# Side-chain swaps in a minibinder against 6-O-methylguanine DNA methyltransferase

The target is the 6-O-methylguanine DNA methyltransferase DNA binding domain protein from the Terrabacteria group.

Target sequence: MDALMTFDESVYAAVRLIPRGRVATYGQIALLCGNPRASRAVGWALRRNPSPGAEIPCHRVVNREGRLAPAFAFGGPGAQRDLLEAEGVPFFADGRVDLKRCAWYGPKEGGSV

Starting minibinder: QKKKYEYKYEVLLRIRLKDGTIIWGKDPKSFSEPISEDTLEAIVKKFKEKLGGKAKLITVIIVLVKVKLKQ

All structures and effects described here come from computation, and none has been measured in an experiment.

## Leu57 to Arg

In the starting design, Leu57 on the binder's third strand rests against Glu109, Gly110 and Ser112 in the target's C-terminal tail. Swapping it for Arg is predicted to impair binding.

Arg57 finds no lasting partner, and binder Arg14 and Arg16 both lose their salt bridges to Glu109. The leucine may hold the tail where those arginines can reach it. The starting sequence remains the working design.

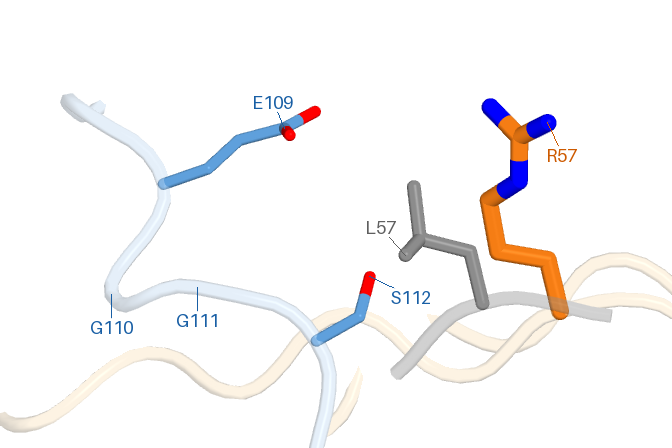
Leu57 to Arg beside target Glu109, Gly110, Gly111 and Ser112, with the old side chain in gray, the new one in orange and target residues in blue. In every panel, a dashed line is a polar contact in that particular model; the discussion ignores those that don't recur across predictions.

## Ile22 to His

Binder Ile22, on the second strand, lies against target Cys33 and Gly34. The candidate with His here is a poorer predicted binder.

His22 only grazes those residues, along with target Leu32 and Glu109. A flat, polar ring probably fits this patch less snugly than a branched hydrocarbon.

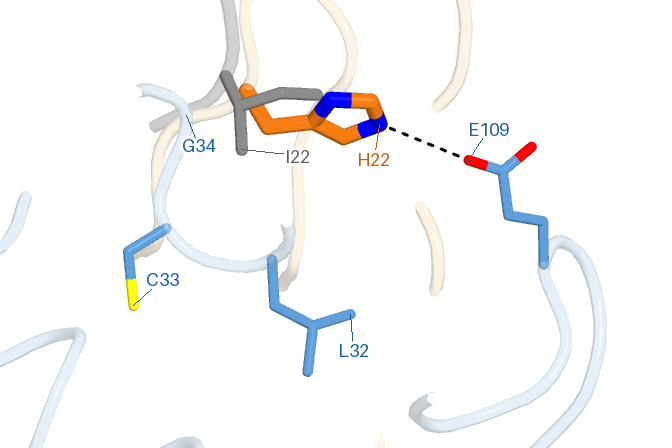
Ile22 to His, with target Leu32, Cys33, Gly34 and Glu109.

## Ile61 to Tyr

Ile61 on the binder's third strand touches the nonpolar target residues Leu17 and Pro107. With Tyr in its place, the modelled interaction gets much weaker.

Tyr61 keeps both partners. Elsewhere, binder Leu12 picks up target Ala13, while binder Leu57 leaves target Glu109. The larger ring may shift how the binder sits, but these changes do not clearly explain so large a penalty.

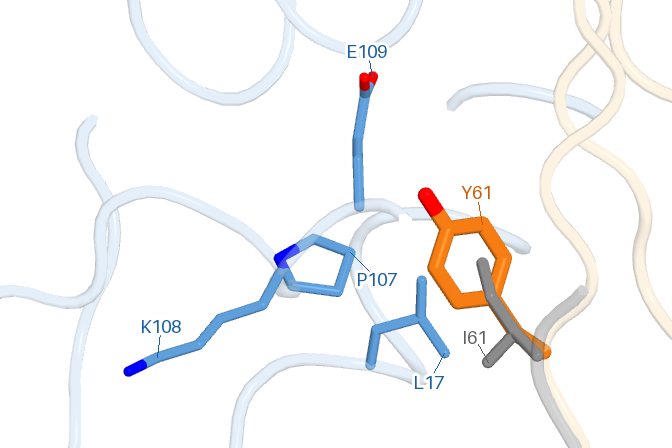
Ile61 to Tyr, with target Leu17, Pro107, Lys108 and Glu109.

## Arg16 to Lys

Binder Arg16, on the first strand, forms a salt bridge with target Glu109. A swap to Lys, which is also positive, is expected to hurt.

Lys16 makes no steady contact, and binder Leu57 also comes away from Glu109. Charge alone seems insufficient: arginine reaches farther and can offer a carboxylate paired hydrogen bonds.

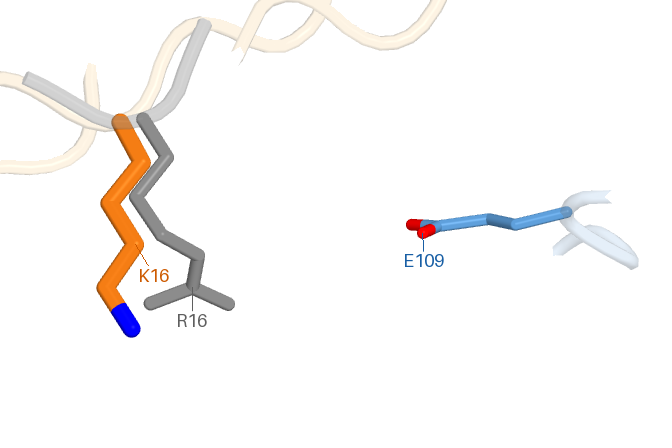
Arg16 to Lys, with target Glu109.

## Arg16 to Gln

This candidate replaces the same salt-bridging Arg16 with the neutral, polar Gln. It is a far poorer predicted binder.

Gln16 does not engage the target, and Glu109 also loses its contacts with binder Arg14 and Leu57. Giving up both charge and reach likely loosens the whole cluster around the target's tail, so Arg16 stays.

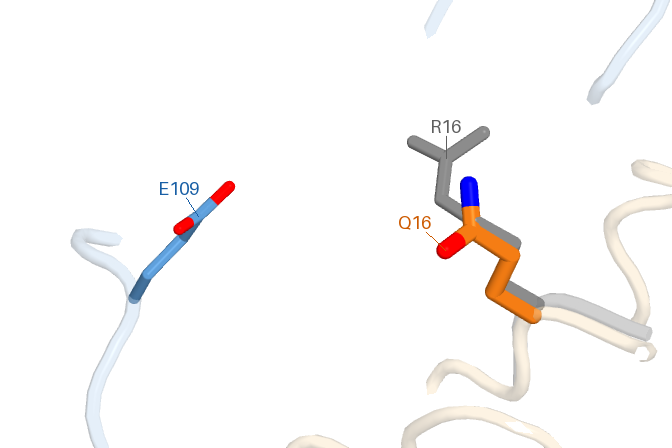
Arg16 to Gln, with target Glu109.

## Pro28 to Met

Pro28 sits in a binder loop and touches Met1 at the target's N-terminus. Changing it to Met is predicted to impair binding severely.

The candidate cannot be placed reliably on the target, so there are no new contacts to interpret. Proline restricts the backbone, and the loop may depend on that stiffness.

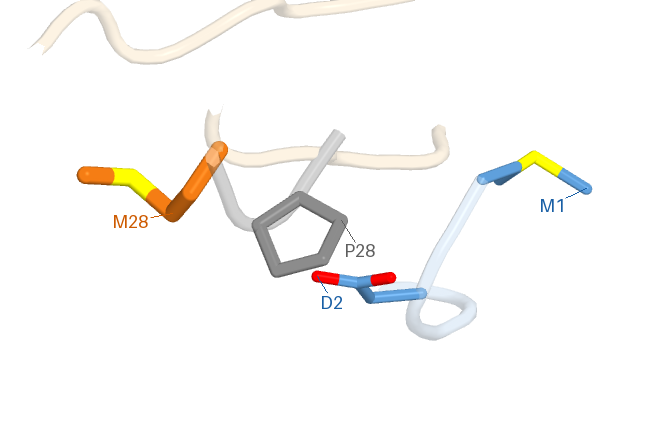
Pro28 to Met, with target Met1 and Asp2.

## Pro28 to Leu

Here the branched Leu takes the place of binder Pro28, next to target Met1. The modelled interaction becomes much weaker.

A backbone hydrogen bond to Met1 replaces the proline's packing, and binder Leu57 loses touch with target Glu109. Since both hydrophobic replacements fare badly, proline's ring shape probably matters more than its nonpolar character.

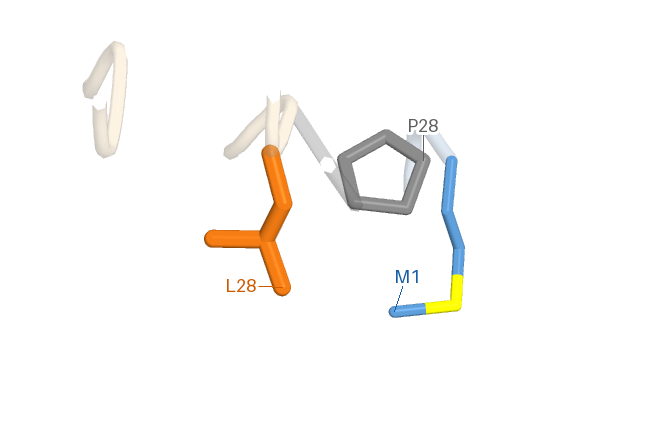
Pro28 to Leu, with target Met1.

## Gly25 to Ile

Gly25 on the binder's second strand has no side chain and only brushes target Ala3, Leu4 and Met5. Putting Ile here is predicted to improve binding.

Ile25 nestles against target Met1 and Ala3. Binder Leu12, Phe47 and Lys48 gain contacts with target Met5, Met1 and Val113, respectively, while binder Trp24 stops packing against target Leu17 and Leu32, and Phe47 leaves target Leu4. Isoleucine suits a strand and plausibly fills empty space beside the target's N-terminal segment. This candidate becomes the working design.

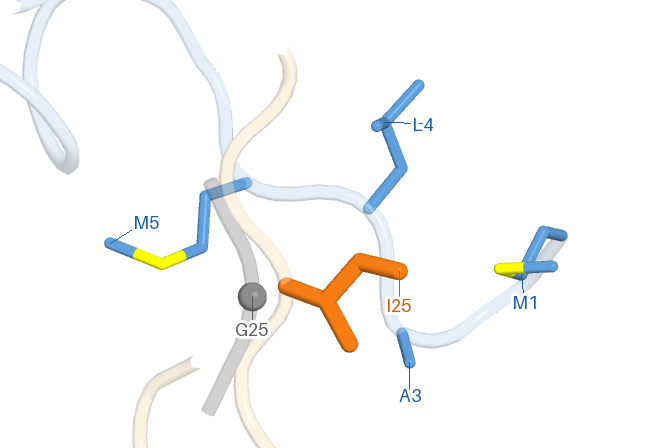
Gly25 to Ile, with target Met1, Ala3, Leu4 and Met5.

## Lys48 to Val

In the new working design, Lys48 on the binder's helix leans on target Val113. Swapping it for Val is expected to hurt considerably.

Val48 has no stable target contact. Binder Trp24 gains target Leu32 and Cys33, and binder Thr59 gains target Pro107. However, both salt bridges to Glu109 disappear, as does a backbone hydrogen bond from binder Lys56 to Val113. Valine is short and poorly suited to helices, which may unsettle the surface that holds the tail.

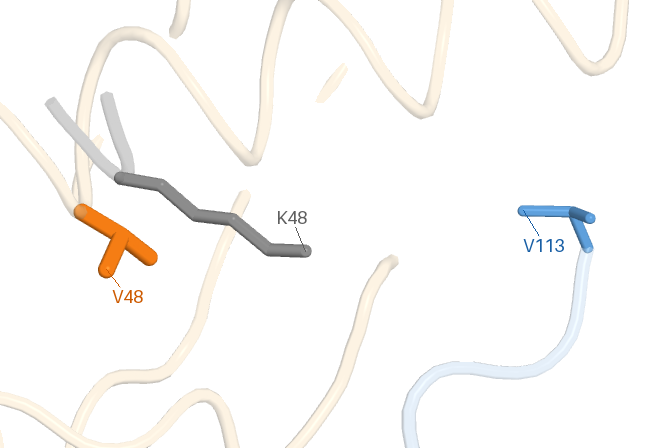
Lys48 to Val, with target Val113.

## Trp24 to Asn

Binder Trp24, on the second strand, covers target Met5, Ser10, Ala13 and Ala14, and hydrogen-bonds to the backbones of Met5 and Leu32. The Asn candidate is a much poorer predicted binder.

No dependable arrangement of the complex emerges. A small amide can donate a hydrogen bond, but presumably cannot replace the broad indole surface.

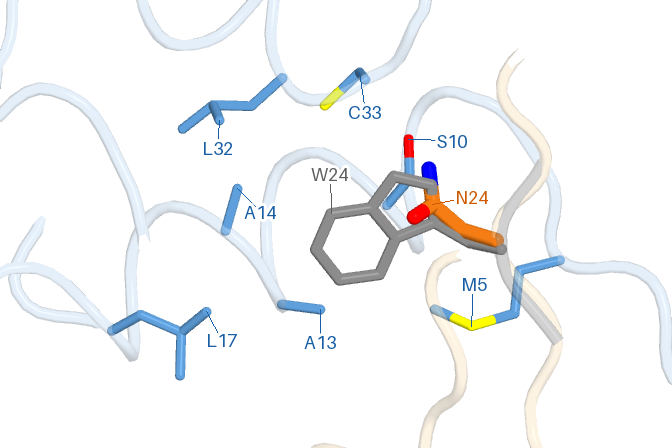
Trp24 to Asn, laid onto the earlier design's pose, with target Met5, Ser10, Ala13, Ala14, Leu17, Leu32 and Cys33.

## Leu57 to Val

Binder Leu57 now lies along target Glu109, Gly111 and Ser112. Shortening it to Val makes the modelled interaction far weaker.

Val57 keeps no steady hold on the tail. Binder Arg14 loses its salt bridge, and binder Phe47 and Leu51 part from target Met1. New links from binder Ile58 to target Gly110 and binder Trp24 to target Leu32 apparently do not compensate. Together with the Arg swap, this suggests a need for both leucine's reach and its nonpolar tip.

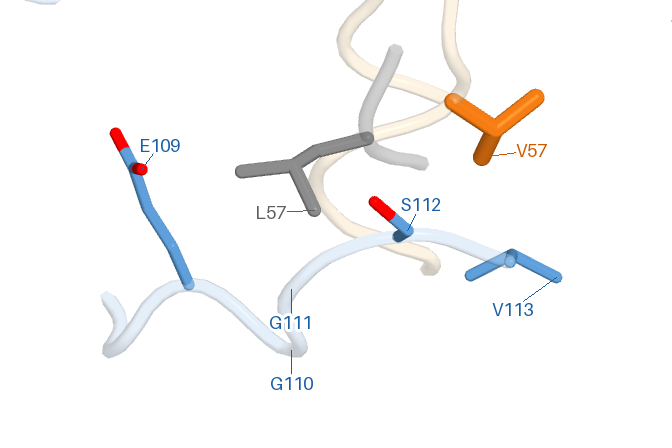
Leu57 to Val, with target Glu109 through Val113.

## Lys48 to Arg

Binder Lys48, the helix residue touching target Val113, is changed to Arg, preserving its charge. The result is a better predicted binder.

Arg48 itself makes no persistent target contact. Instead the tail rearranges: binder Val60 forms a backbone hydrogen bond with target Gly111 and touches Ser112, Leu57 releases both, and the bond from binder Lys56 to Val113 goes. Binder Trp24 also gains target Cys33. The benefit looks indirect, perhaps because arginine, unlike valine, suits the helix while letting the tail settle along the third strand. Arg48 joins Ile25 in the working design.

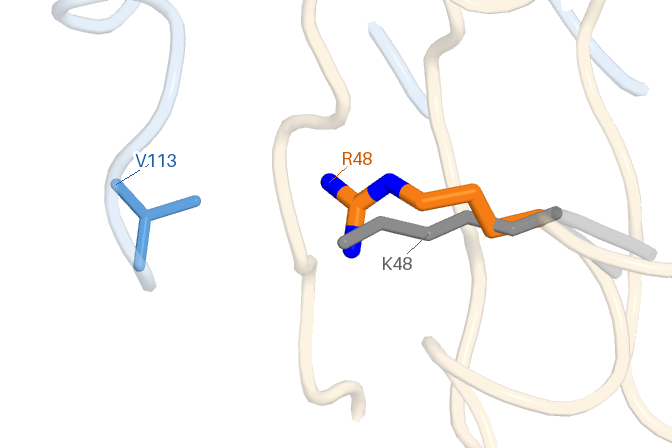
Lys48 to Arg, with target Val113.

## Lys50 to Leu

Lys50, also on the binder's helix, touches target Met1 in the working design. With Leu here, predicted binding is essentially unchanged.

Leu50 has no regular partner, and binder Phe47 and Leu51 lose Met1 too. These helix contacts with Met1 may therefore contribute little. The working design keeps Lys50.

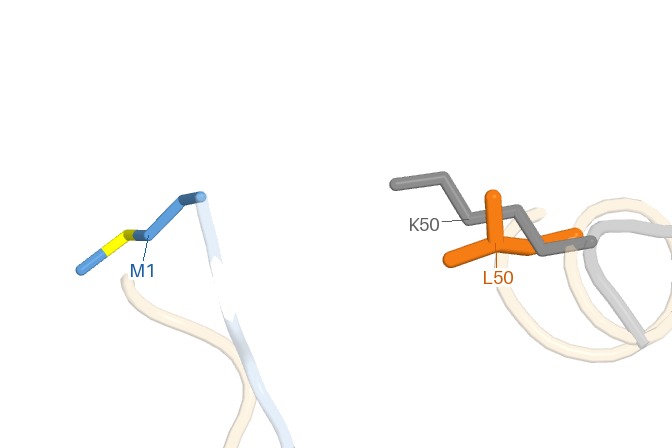
Lys50 to Leu, with target Met1.

## Arg14 to Val

Binder Arg14, on the first strand, lies against target Leu32, hydrogen-bonds to its backbone and forms a salt bridge with Glu109. Replacing it with Val is expected to hurt badly.

The binder's position on the target becomes uncertain. Valine can make neither polar interaction, so the swap likely removes a tie between a target helix and the tail.

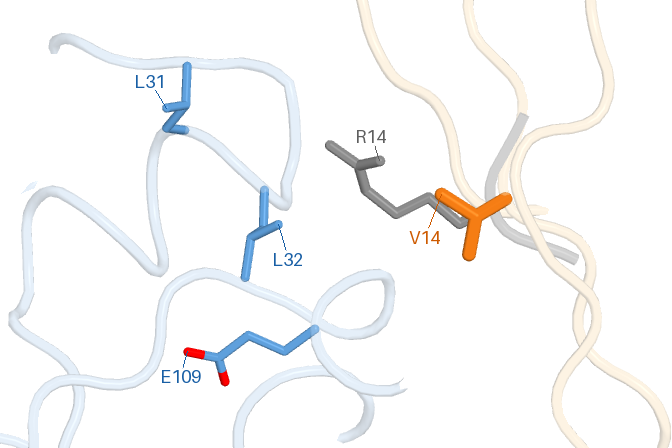
Arg14 to Val, with target Leu31, Leu32 and Glu109.

## Trp24 to Ile

Binder Trp24 now spans target Met5, Ser10, Ala13, Ala14, Leu32 and Cys33, with its hydrogen bonds intact. A swap to the nonpolar Ile is predicted to impair binding greatly.

As with Asn, the modelled complex is unreliable. Hydrophobicity alone appears inadequate, and the site probably needs the indole's size, perhaps together with its hydrogen-bond donor.

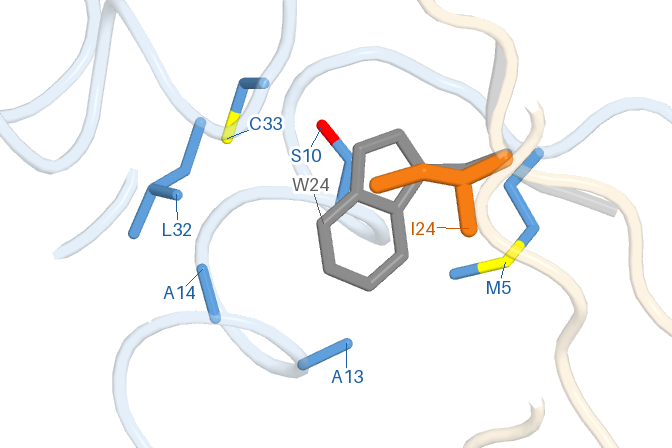
Trp24 to Ile, laid onto the earlier design's pose, with target Met5, Ser10, Ala13, Ala14, Leu32 and Cys33.

## Leu17 to Met

The binder's own Leu17, on the first strand, has no sustained contact with the target. Changing it to Met leaves the modelled interaction about as strong as before.

Met17 also stays clear of the target, which likely explains why this conservative swap matters so little. It is not carried forward.

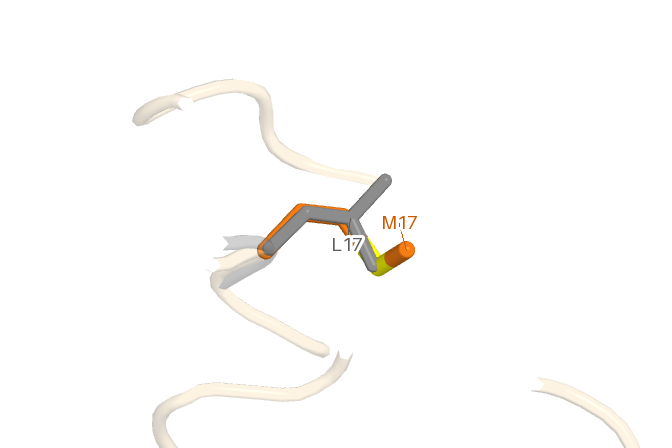
Leu17 to Met on the binder, with no target residue close enough to draw.

## The resulting design

The best design overall carries Gly25 to Ile and Lys48 to Arg. It is a better predicted binder than the start, and its interface is modelled with confidence.

Final sequence: QKKKYEYKYEVLLRIRLKDGTIIWIKDPKSFSEPISEDTLEAIVKKFREKLGGKAKLITVIIVLVKVKLKQ

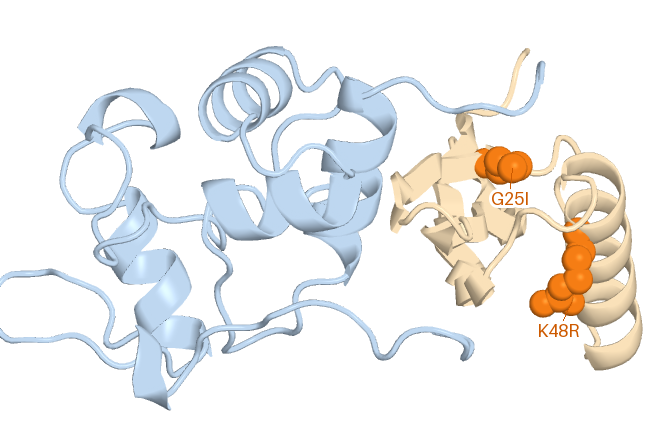
The final complex, with the target in pale blue, the binder in pale orange and the Ile25 and Arg48 side chains as orange spheres.

## What this target wants from a binder

The predictions favor a binder that holds both ends of the target chain and the helical surface beside them. On the binder's second strand, Trp24 supplies a large aromatic anchor, while its backbone and that of Lys26 pair with target Met5 and Ala3. Branched nonpolar side chains suit binder positions 22 and 25, and proline is preferred at 28.

For the target's tail, the models favor arginines at binder positions 14 and 16 and leucine at 57, all meeting target Glu109. Binder Thr59, Val60 and Ile62 hydrogen-bond to the tail's backbone, and Ile61 sits against target Leu17 and Val113. Arginine is the best residue tried at binder position 48, apparently through an indirect effect.

The predictions argue against shrinking Trp24, replacing Arg14, Arg16, Pro28 or Leu57, putting rings at 22 or 61, and placing valine at 48. Every candidate that loses a salt bridge to target Glu109 is a poorer predicted binder, even when it gains contacts elsewhere.